Nanobody variants against a bacterial DUF433 domain-containing protein

Target, a bacterial DUF433 domain-containing protein: MGATTVKHIKHPYVSFSPKISRGAPVITGTRVRVTDVAIEYDRLGFSPDQIVEAHPHLTLEAVHDALSYYYENRVSLDQKIRKEKDFIKKLSSKSTSFLKKALG

Starting nanobody (VHH): QVQLVESGGGMVQPGGSLRLSCAASGFTFKFVFESWVRRAPGKGPEWVSYIDSRLDITLYADSVKGRFTISRDNAKNTLYLQMNSLKPEDTALYYCARARNRYLDTIYWGQGTQVTVSS

Co-folded model of the target and the binder:
Amino acid sequence: MGATTVKHIKHPYVSFSPKISRGAPVITGTRVRVTDVAIEYDRLGFSPDQIVEAHPHLTLEAVHDALSYYYENRVSLDQKIRKEKDFIKKLSSKSTSFLKKALG
Amino acid sequence: QVQLVESGGGMVQPGGSLRLSCAASGFTFKFVFESWVRRAPGKGPEWVSYIDSRLDITLYADSVKGRFTISRDNAKNTLYLQMNSLKPEDTALYYCARARNRYLDTIYWGQGTQVTVSS
């Protein structure tokens, strides 16, 4: 025992589950994907504070951990983002699902 | 409280054009899912157009493709629908619907703006 020995937990706020987003990395205990955080930060220009405000179950440490994970795995995760875009363009039913939910 | 206000509706002859606006008032948020929905007299709601800003995707209902253009102005936090080559079947109350994230836990609606296309 001692202060010089620490247990390395690389990404304590990122987890995987086959039942959540088909096994995509999510913030632990939520359905928020690492790629959702990455898109909001990198592509939409949201600050970490704005991301937390828009997602009531997130903390700043979880958001920063997700971003760290994203940059470590950027090539593969950017490919997943591109695949999602291509998939949605081919499936007009996804936009219908959004509107069906919105309309009640 | 955030409010969405549609404007730009009115009466127009077939073949005419209108531009609808959906302005956000109150405390403003960035919206990432935005759409136009219309309700014709005696009919249920019909999806018209949709933007997913996360993925830079724009989609249109088949009935309006080539005639309508959805767009937005980030500086004004305003959503637009440019409607060209209007037909009598486009007559409806037009609503905007806007959401902050893909989980759709809160969707903001306007009260609608009337579009009437007739001779």

The site was largely helical. At the start, the nanobody's CDR2 lay against target I39 and the helix carrying E84, K85 and I88. CDR3 met a mixed-charge patch of target R31, R33 and D36, along with A54 and H55. CDR1 touched target L44 and F46, while framework and CDR residues gathered around the target's hydrophobic C-terminal stretch at F98, L99, A102 and L103.

Residues are numbered sequentially along each chain, not by an antibody scheme. All structures and changes in binding were computed, and none was confirmed by measurement. Each mutant was compared with its parent, the best design at that point.

1. L55Q in CDR2 and R100M in CDR3 were together predicted to diminish binding greatly. In the parent, L55 had rested against target E84 and K85, and R100 against target A54. The mutant could not be placed reliably on the target, so its contacts were unknown and neither substitution could be singled out.

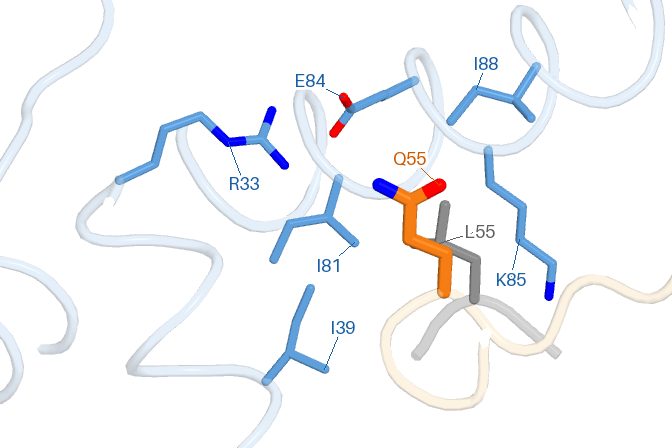
Binder L55Q near target E84, K85 and I88, with the old side chain in gray, the new one in orange and target residues in blue. Only one of the repeated predictions is pictured each time, with dashes for its possible hydrogen bonds; the text follows the consensus of the predictions, so the two can differ.

2. R102N, in CDR3, came out behind in the prediction. The arginine had formed a salt bridge with target D36 while lying against target R33, despite their like charges. No dependable complex emerged, but the short, neutral asparagine probably could not replace that reach and charge pairing.

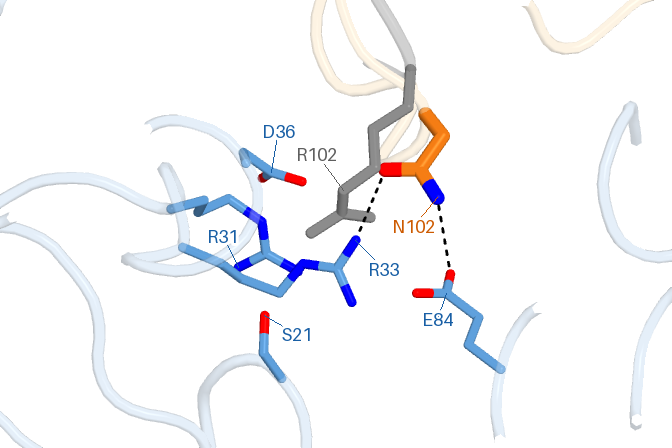
Binder R102N with target R31, R33 and D36.

3. Reversing the same charge with R102E was predicted to diminish binding sharply. An acid in place of the partner of target D36 would plausibly turn attraction into repulsion, although the modelled complex was too uncertain to show this.

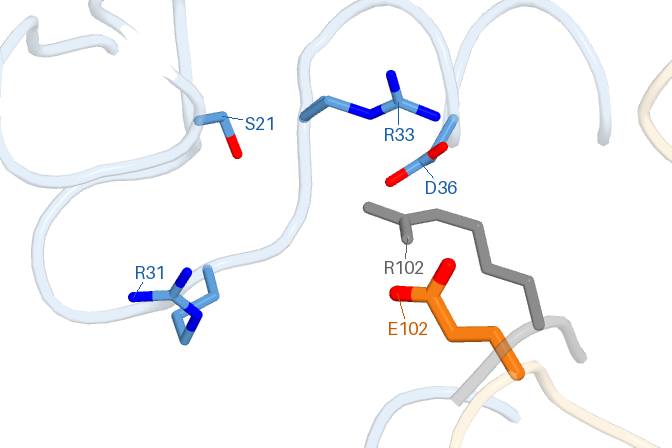
Binder R102E beside target S21, R31, R33 and D36.

4. L55F in CDR2 with I107F in CDR3 was predicted to boost binding, and this mutant became the parent. F55 gave up the leucine's backbone hydrogen bond to target K85, but still touched E84 and K85 and also reached I39, I81 and I88. F107 kept the contact with target A102 and added F98. Wider hydrophobic packing by the rings may have outweighed losses elsewhere, including the salt bridge from binder R54 to target D36. Neither substitution was tested alone.

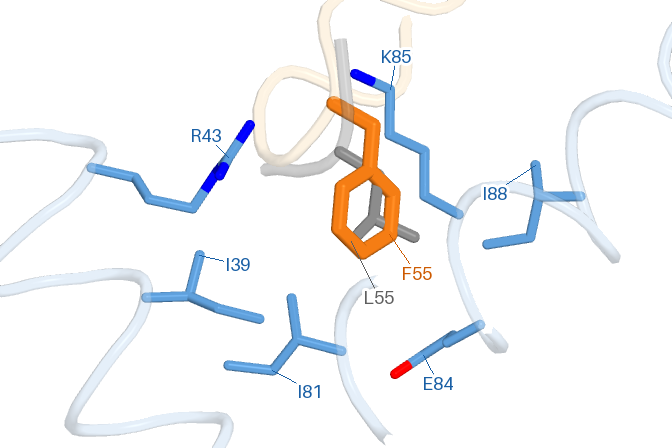
Binder L55F among target I39, I81, E84, K85 and I88.

5. S53A and the reversion F55L, both in CDR2, left predicted binding about the same, and the parent was retained. Position 53 only grazed the target near L44 with either side chain. L55 lost target I39, I81 and I88 but regained the backbone hydrogen bond to K85, and binder R100 found a salt bridge with target E40. The tie cautioned against crediting F55 alone for the previous gain.

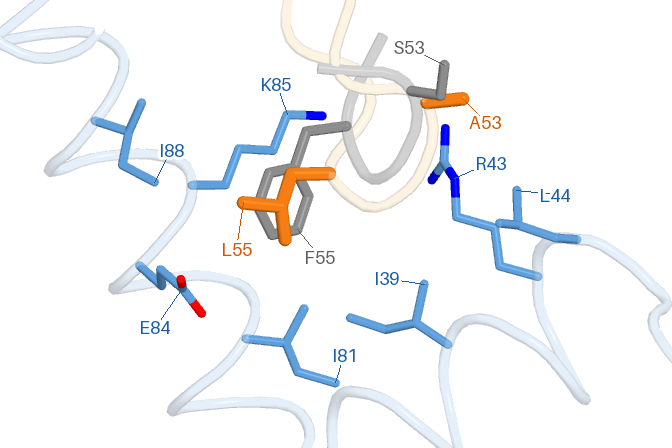
Binder F55L and S53A with target I39, L44, I81, K85 and I88.

6. The pair R54L in CDR2 and R100K in CDR3 fell far behind in the prediction. R54 had made a salt bridge with target E84 and leaned on I39, while R100 had hydrogen-bonded to the backbone of target E53 and A54. Leucine removed a charge, whereas lysine kept one but offered fewer hydrogen-bonding options. No trustworthy complex was available to show the consequences.

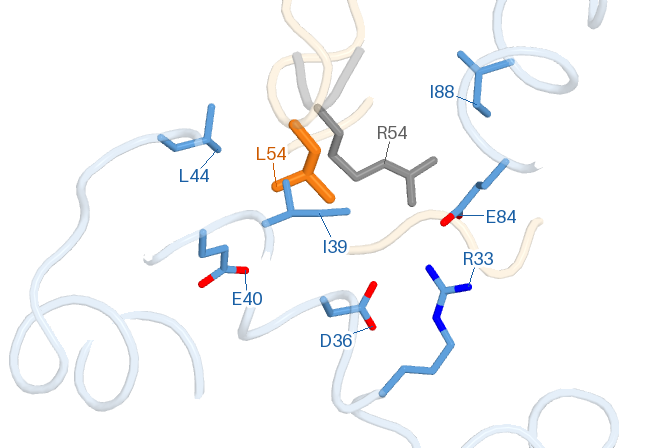
Binder R54L near target R33, D36, I39 and E84.

7. D52K, in CDR2, was predicted to diminish binding greatly. The aspartate had only brushed target I88, and the mutant had no reliable placement, so the contacts did not explain the result. A long, positive side chain may have disturbed the loop that carried binder R54.

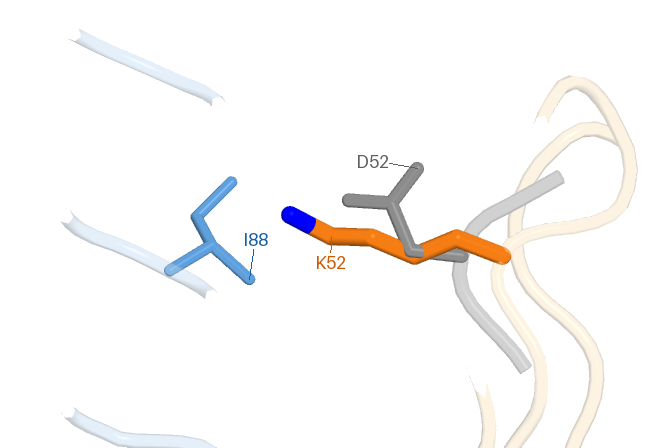
Binder D52K beside target I88, with the mutant laid onto the parent's pose.

8. Combining T28D in CDR1 with F55G in CDR2 put the mutant far behind in the prediction. T28 had scarcely reached target E53, whereas F55 had nestled among target I39, I81 and I88. Glycine would empty that space and loosen the loop, making it the likelier cause, but the binding mode was unresolved and T28D could not be excluded.

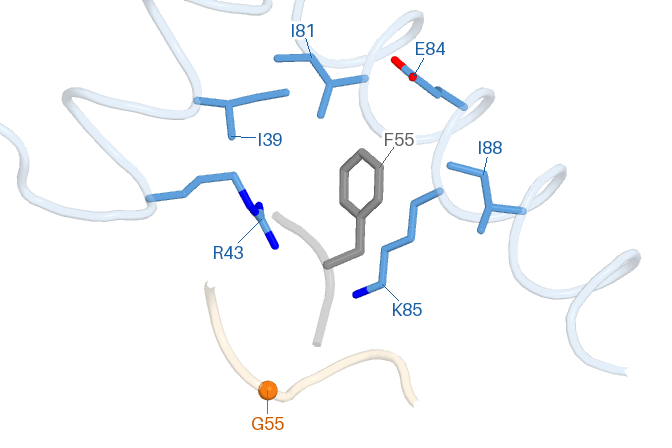
Binder F55G, overlaid on the parent's pose, with target I39, I81, K85 and I88.

9. R54L on its own was predicted to diminish binding sharply, so it sufficed for a loss like that of mutant 6. Again no credible complex was obtained. Leucine could in principle pack against target I39, but could not replace the salt bridge to target E84.

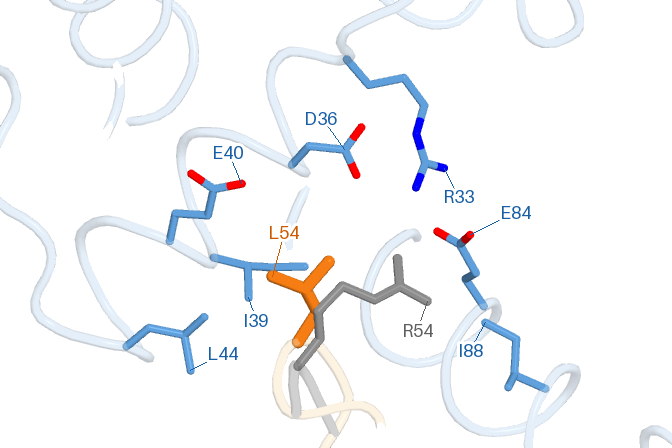
Binder R54L with target D36, I39, E40 and E84.

10. R54I came out far behind in the prediction. Its placement on the target was also uncertain. The similar results for two differently shaped hydrophobic residues suggested that this spot, near target D36, E40 and E84, favored a long, positive side chain.

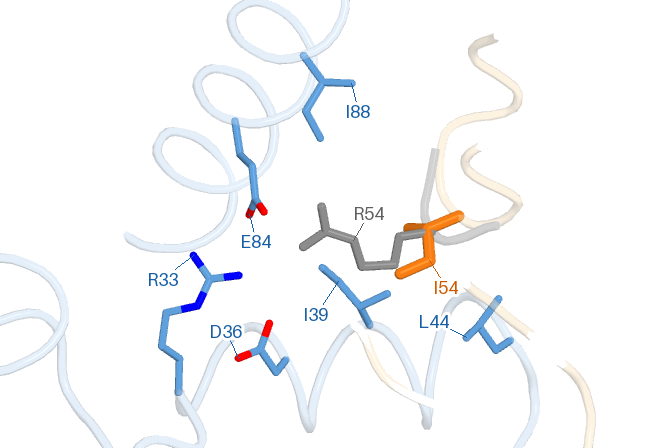
Binder R54I near target R33, D36, I39 and E84.

11. R102E, now made in the parent carrying F55 and F107, was predicted to diminish binding. The glutamate formed a salt bridge with target R33, but lost the one to D36 and the hydrogen bond to the R31 backbone. It also sat close to the acidic target residues D36 and E84, and binder V32 lost its packing on target L44 and F46. Pairing with R33 apparently did not repay these costs.

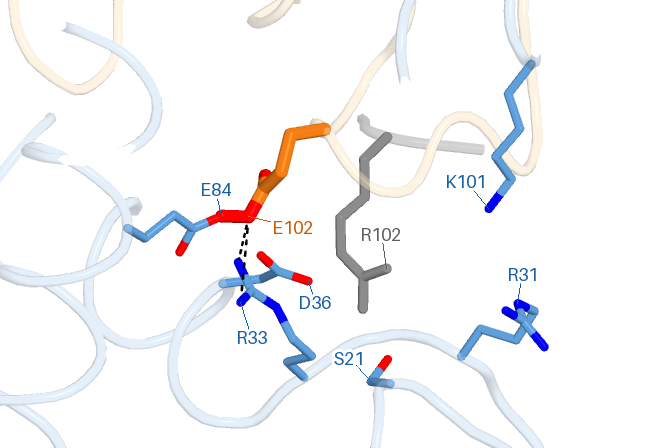
Binder R102E among target R31, R33, D36 and E84.

12. With R102W, the mutant came out behind in the prediction. The tryptophan found no lasting contact to replace those of the arginine with target R31, R33 and D36. Neighboring binder Y103 lost its hydrogen bond to the target R31 backbone and engaged H55. Bulk alone seemed a poor substitute at this charged patch.

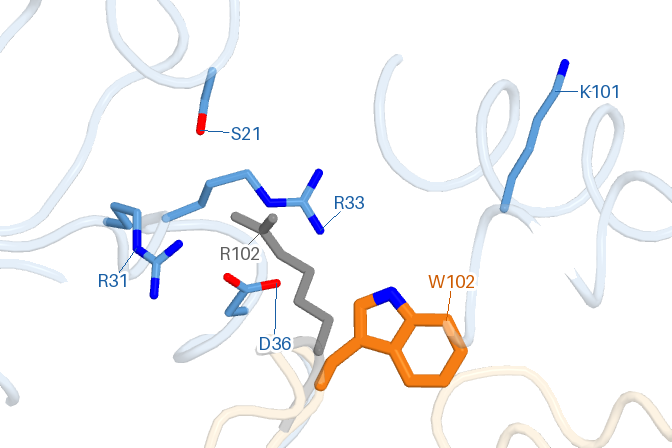
Binder R102W with target R31, R33, D36 and K101.

13. S35M, in CDR1, was predicted to boost binding greatly and was carried forward into the parent. The serine had made no consistent target contact in the previous parent, whereas methionine packed against target L99. Its longer, flexible, nonpolar side chain probably filled a gap beside the C-terminal helix. Binder R100 also gained a hydrogen bond to the backbone of target Q50.

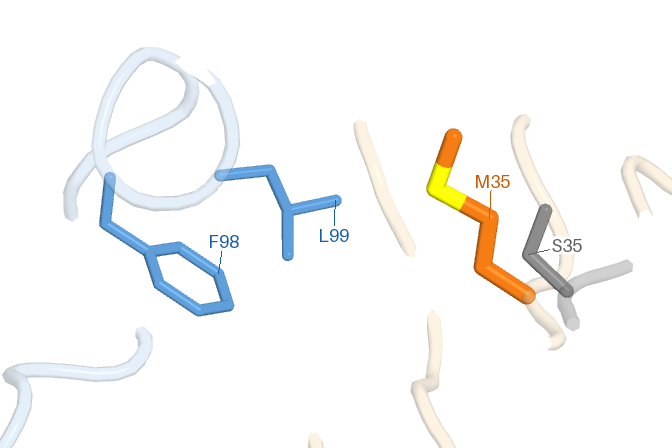
Binder S35M beside target F98 and L99.

14. R102W and L104Y, both in CDR3, came out about level in the prediction and were not kept. Position 102 left target R33 and D36 for F98, K101 and A102, while position 104 moved from target L99 to H55 and P56. Unlike in mutant 12, the tryptophan found a surface to lie on, which may have offset the lost salt bridge. The parent had also changed, so L104Y could not be credited with the difference.

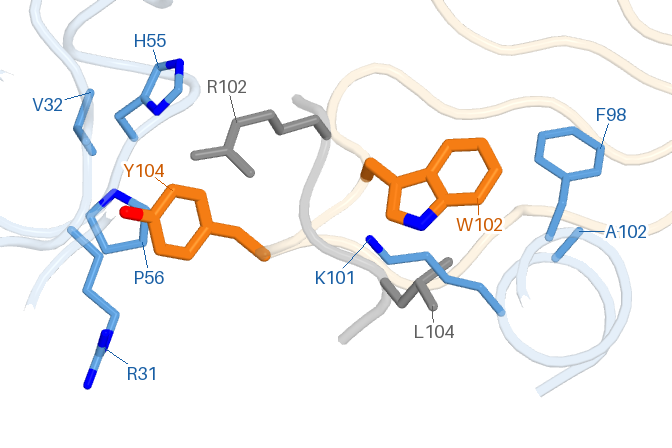
Binder R102W and L104Y with target H55, P56, F98, K101 and A102.

15. T28R in CDR1 together with R54H in CDR2 was predicted to diminish binding. Position 28 made no persistent contact before or after. H54 touched target D36, I39 and E40 and hydrogen-bonded to E40, but lacked the salt bridge to E84, and the nanobody shifted on the target. This fitted a preference for arginine at 54, although the substitutions were not separated.

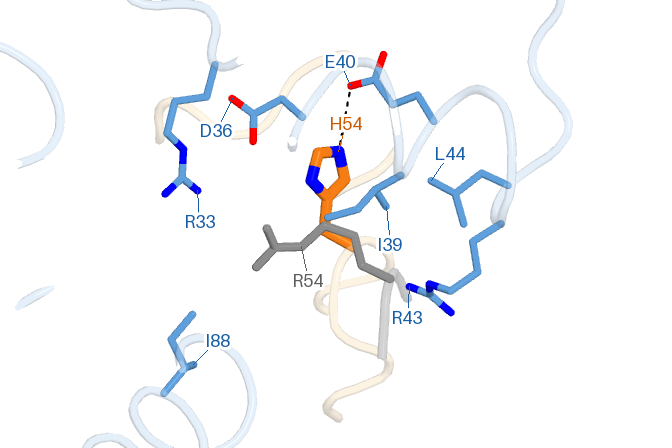
Binder R54H among target D36, I39, E40 and R43.

16. R102I finished far behind the parent in the prediction. The isoleucine gave up target R33 and D36 and merely skimmed F98 and K101. Binder Y103 lost its packing on target R31, and binder D105 lost its salt bridge to the same residue, suggesting that the disruption spread along CDR3.

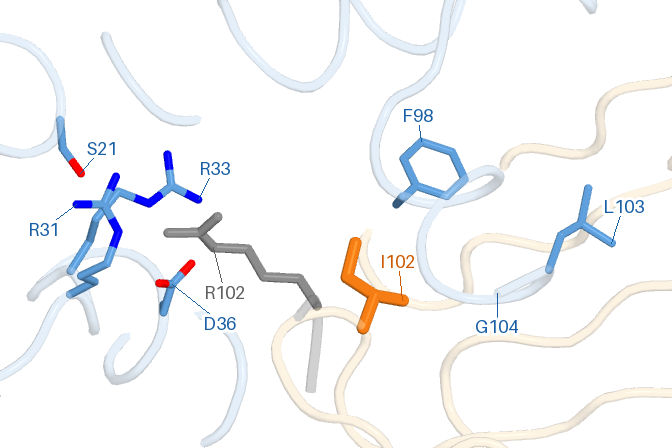
Binder R102I near target R31, R33, D36 and F98.

17. N101T, in CDR3, came out ahead in the prediction and gave the new parent. The asparagine had hydrogen-bonded to the backbone of target A54 and touched H55. Threonine dropped that bond and packed against both residues, while binder R100 gained a salt bridge with target E40. The compact, branched side chain may have fitted this surface better and helped position its neighbor.

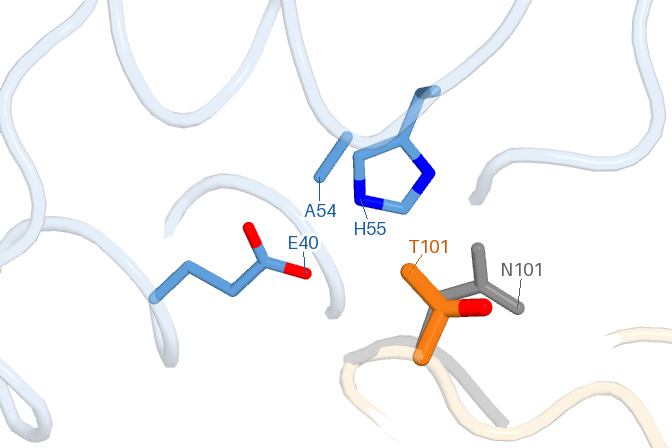
Binder N101T with target E40, A54 and H55.

18. F55I in CDR2 plus T101Q in CDR3 was predicted to diminish binding greatly. I55 held only target K85, through packing and a backbone hydrogen bond, and lost I39, I81, E84 and I88. Q101 contacted target A54 and H55 much as asparagine had. Lost packing may have contributed, but leucine had shed the same isoleucine contacts in mutant 5 with no net penalty, so the contacts did not fully explain the size of the drop.

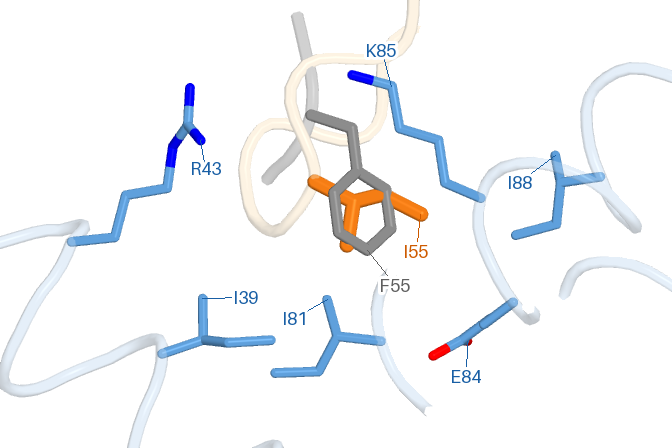
Binder F55I among target I39, I81, E84, K85 and I88.

19. Y50V, in CDR2, left the mutant far behind in the prediction. The tyrosine had lain against target F98 and L103, whereas valine made no stable contact. Binder F55 also lost target I88, and binder L59 lost target F98. The large ring probably supported a hydrophobic cluster that valine was too short to maintain.

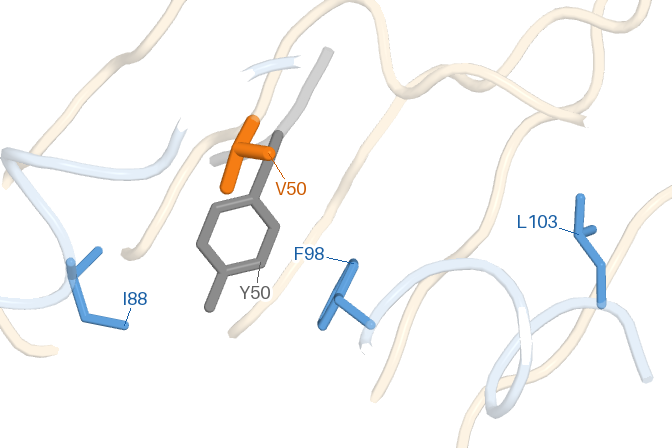
Binder Y50V beside target I88, F98 and L103.

The best design overall was mutant 17, carrying S35M, L55F, N101T and I107F. It came out far ahead of the starting nanobody in the prediction, and its interface was modelled with confidence.

Final sequence: QVQLVESGGGMVQPGGSLRLSCAASGFTFKFVFEMWVRRAPGKGPEWVSYIDSRFDITLYADSVKGRFTISRDNAKNTLYLQMNSLKPEDTALYYCARARTRYLDTFYWGQGTQVTVSS

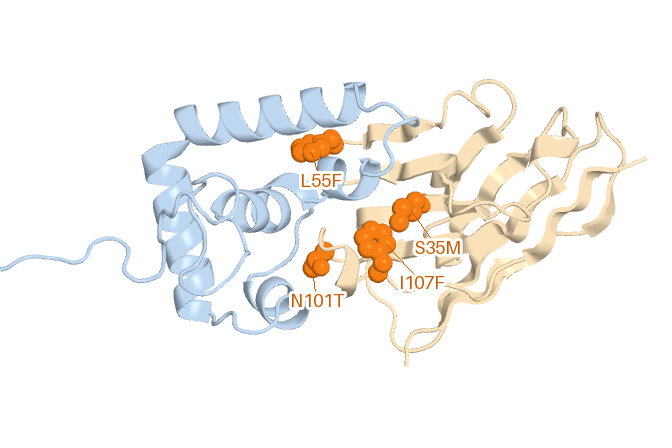
The whole final complex, with the target in pale blue, the binder in pale orange and the side chains that differ from the start as orange spheres.

The predictions favored a binder with nonpolar side chains large enough to reach the target's C-terminal helix. The clearest cases were methionine at 35 against target L99 and the aromatic Y50 against target F98 and L103, joined in the final complex by binder L104 and F107. F55 covered target I39, I81 and I88, although its benefit appeared only together with F107, and leucine was tolerated there alongside S53A.

On the charged surface, the predictions favored arginine at binder positions 54 and 102, paired with target E84 and D36 respectively, despite the nearby target R33. They also preferred a compact threonine at 101 against target A54 and H55, with binder R100 reaching target E40. They argued against aliphatic residues at 54, lysine at 52, valine at 50, and replacing R102 alone with asparagine, glutamate, isoleucine or tryptophan. Glutamine, glycine and isoleucine at 55 also looked best avoided, though each was tested only alongside a second substitution.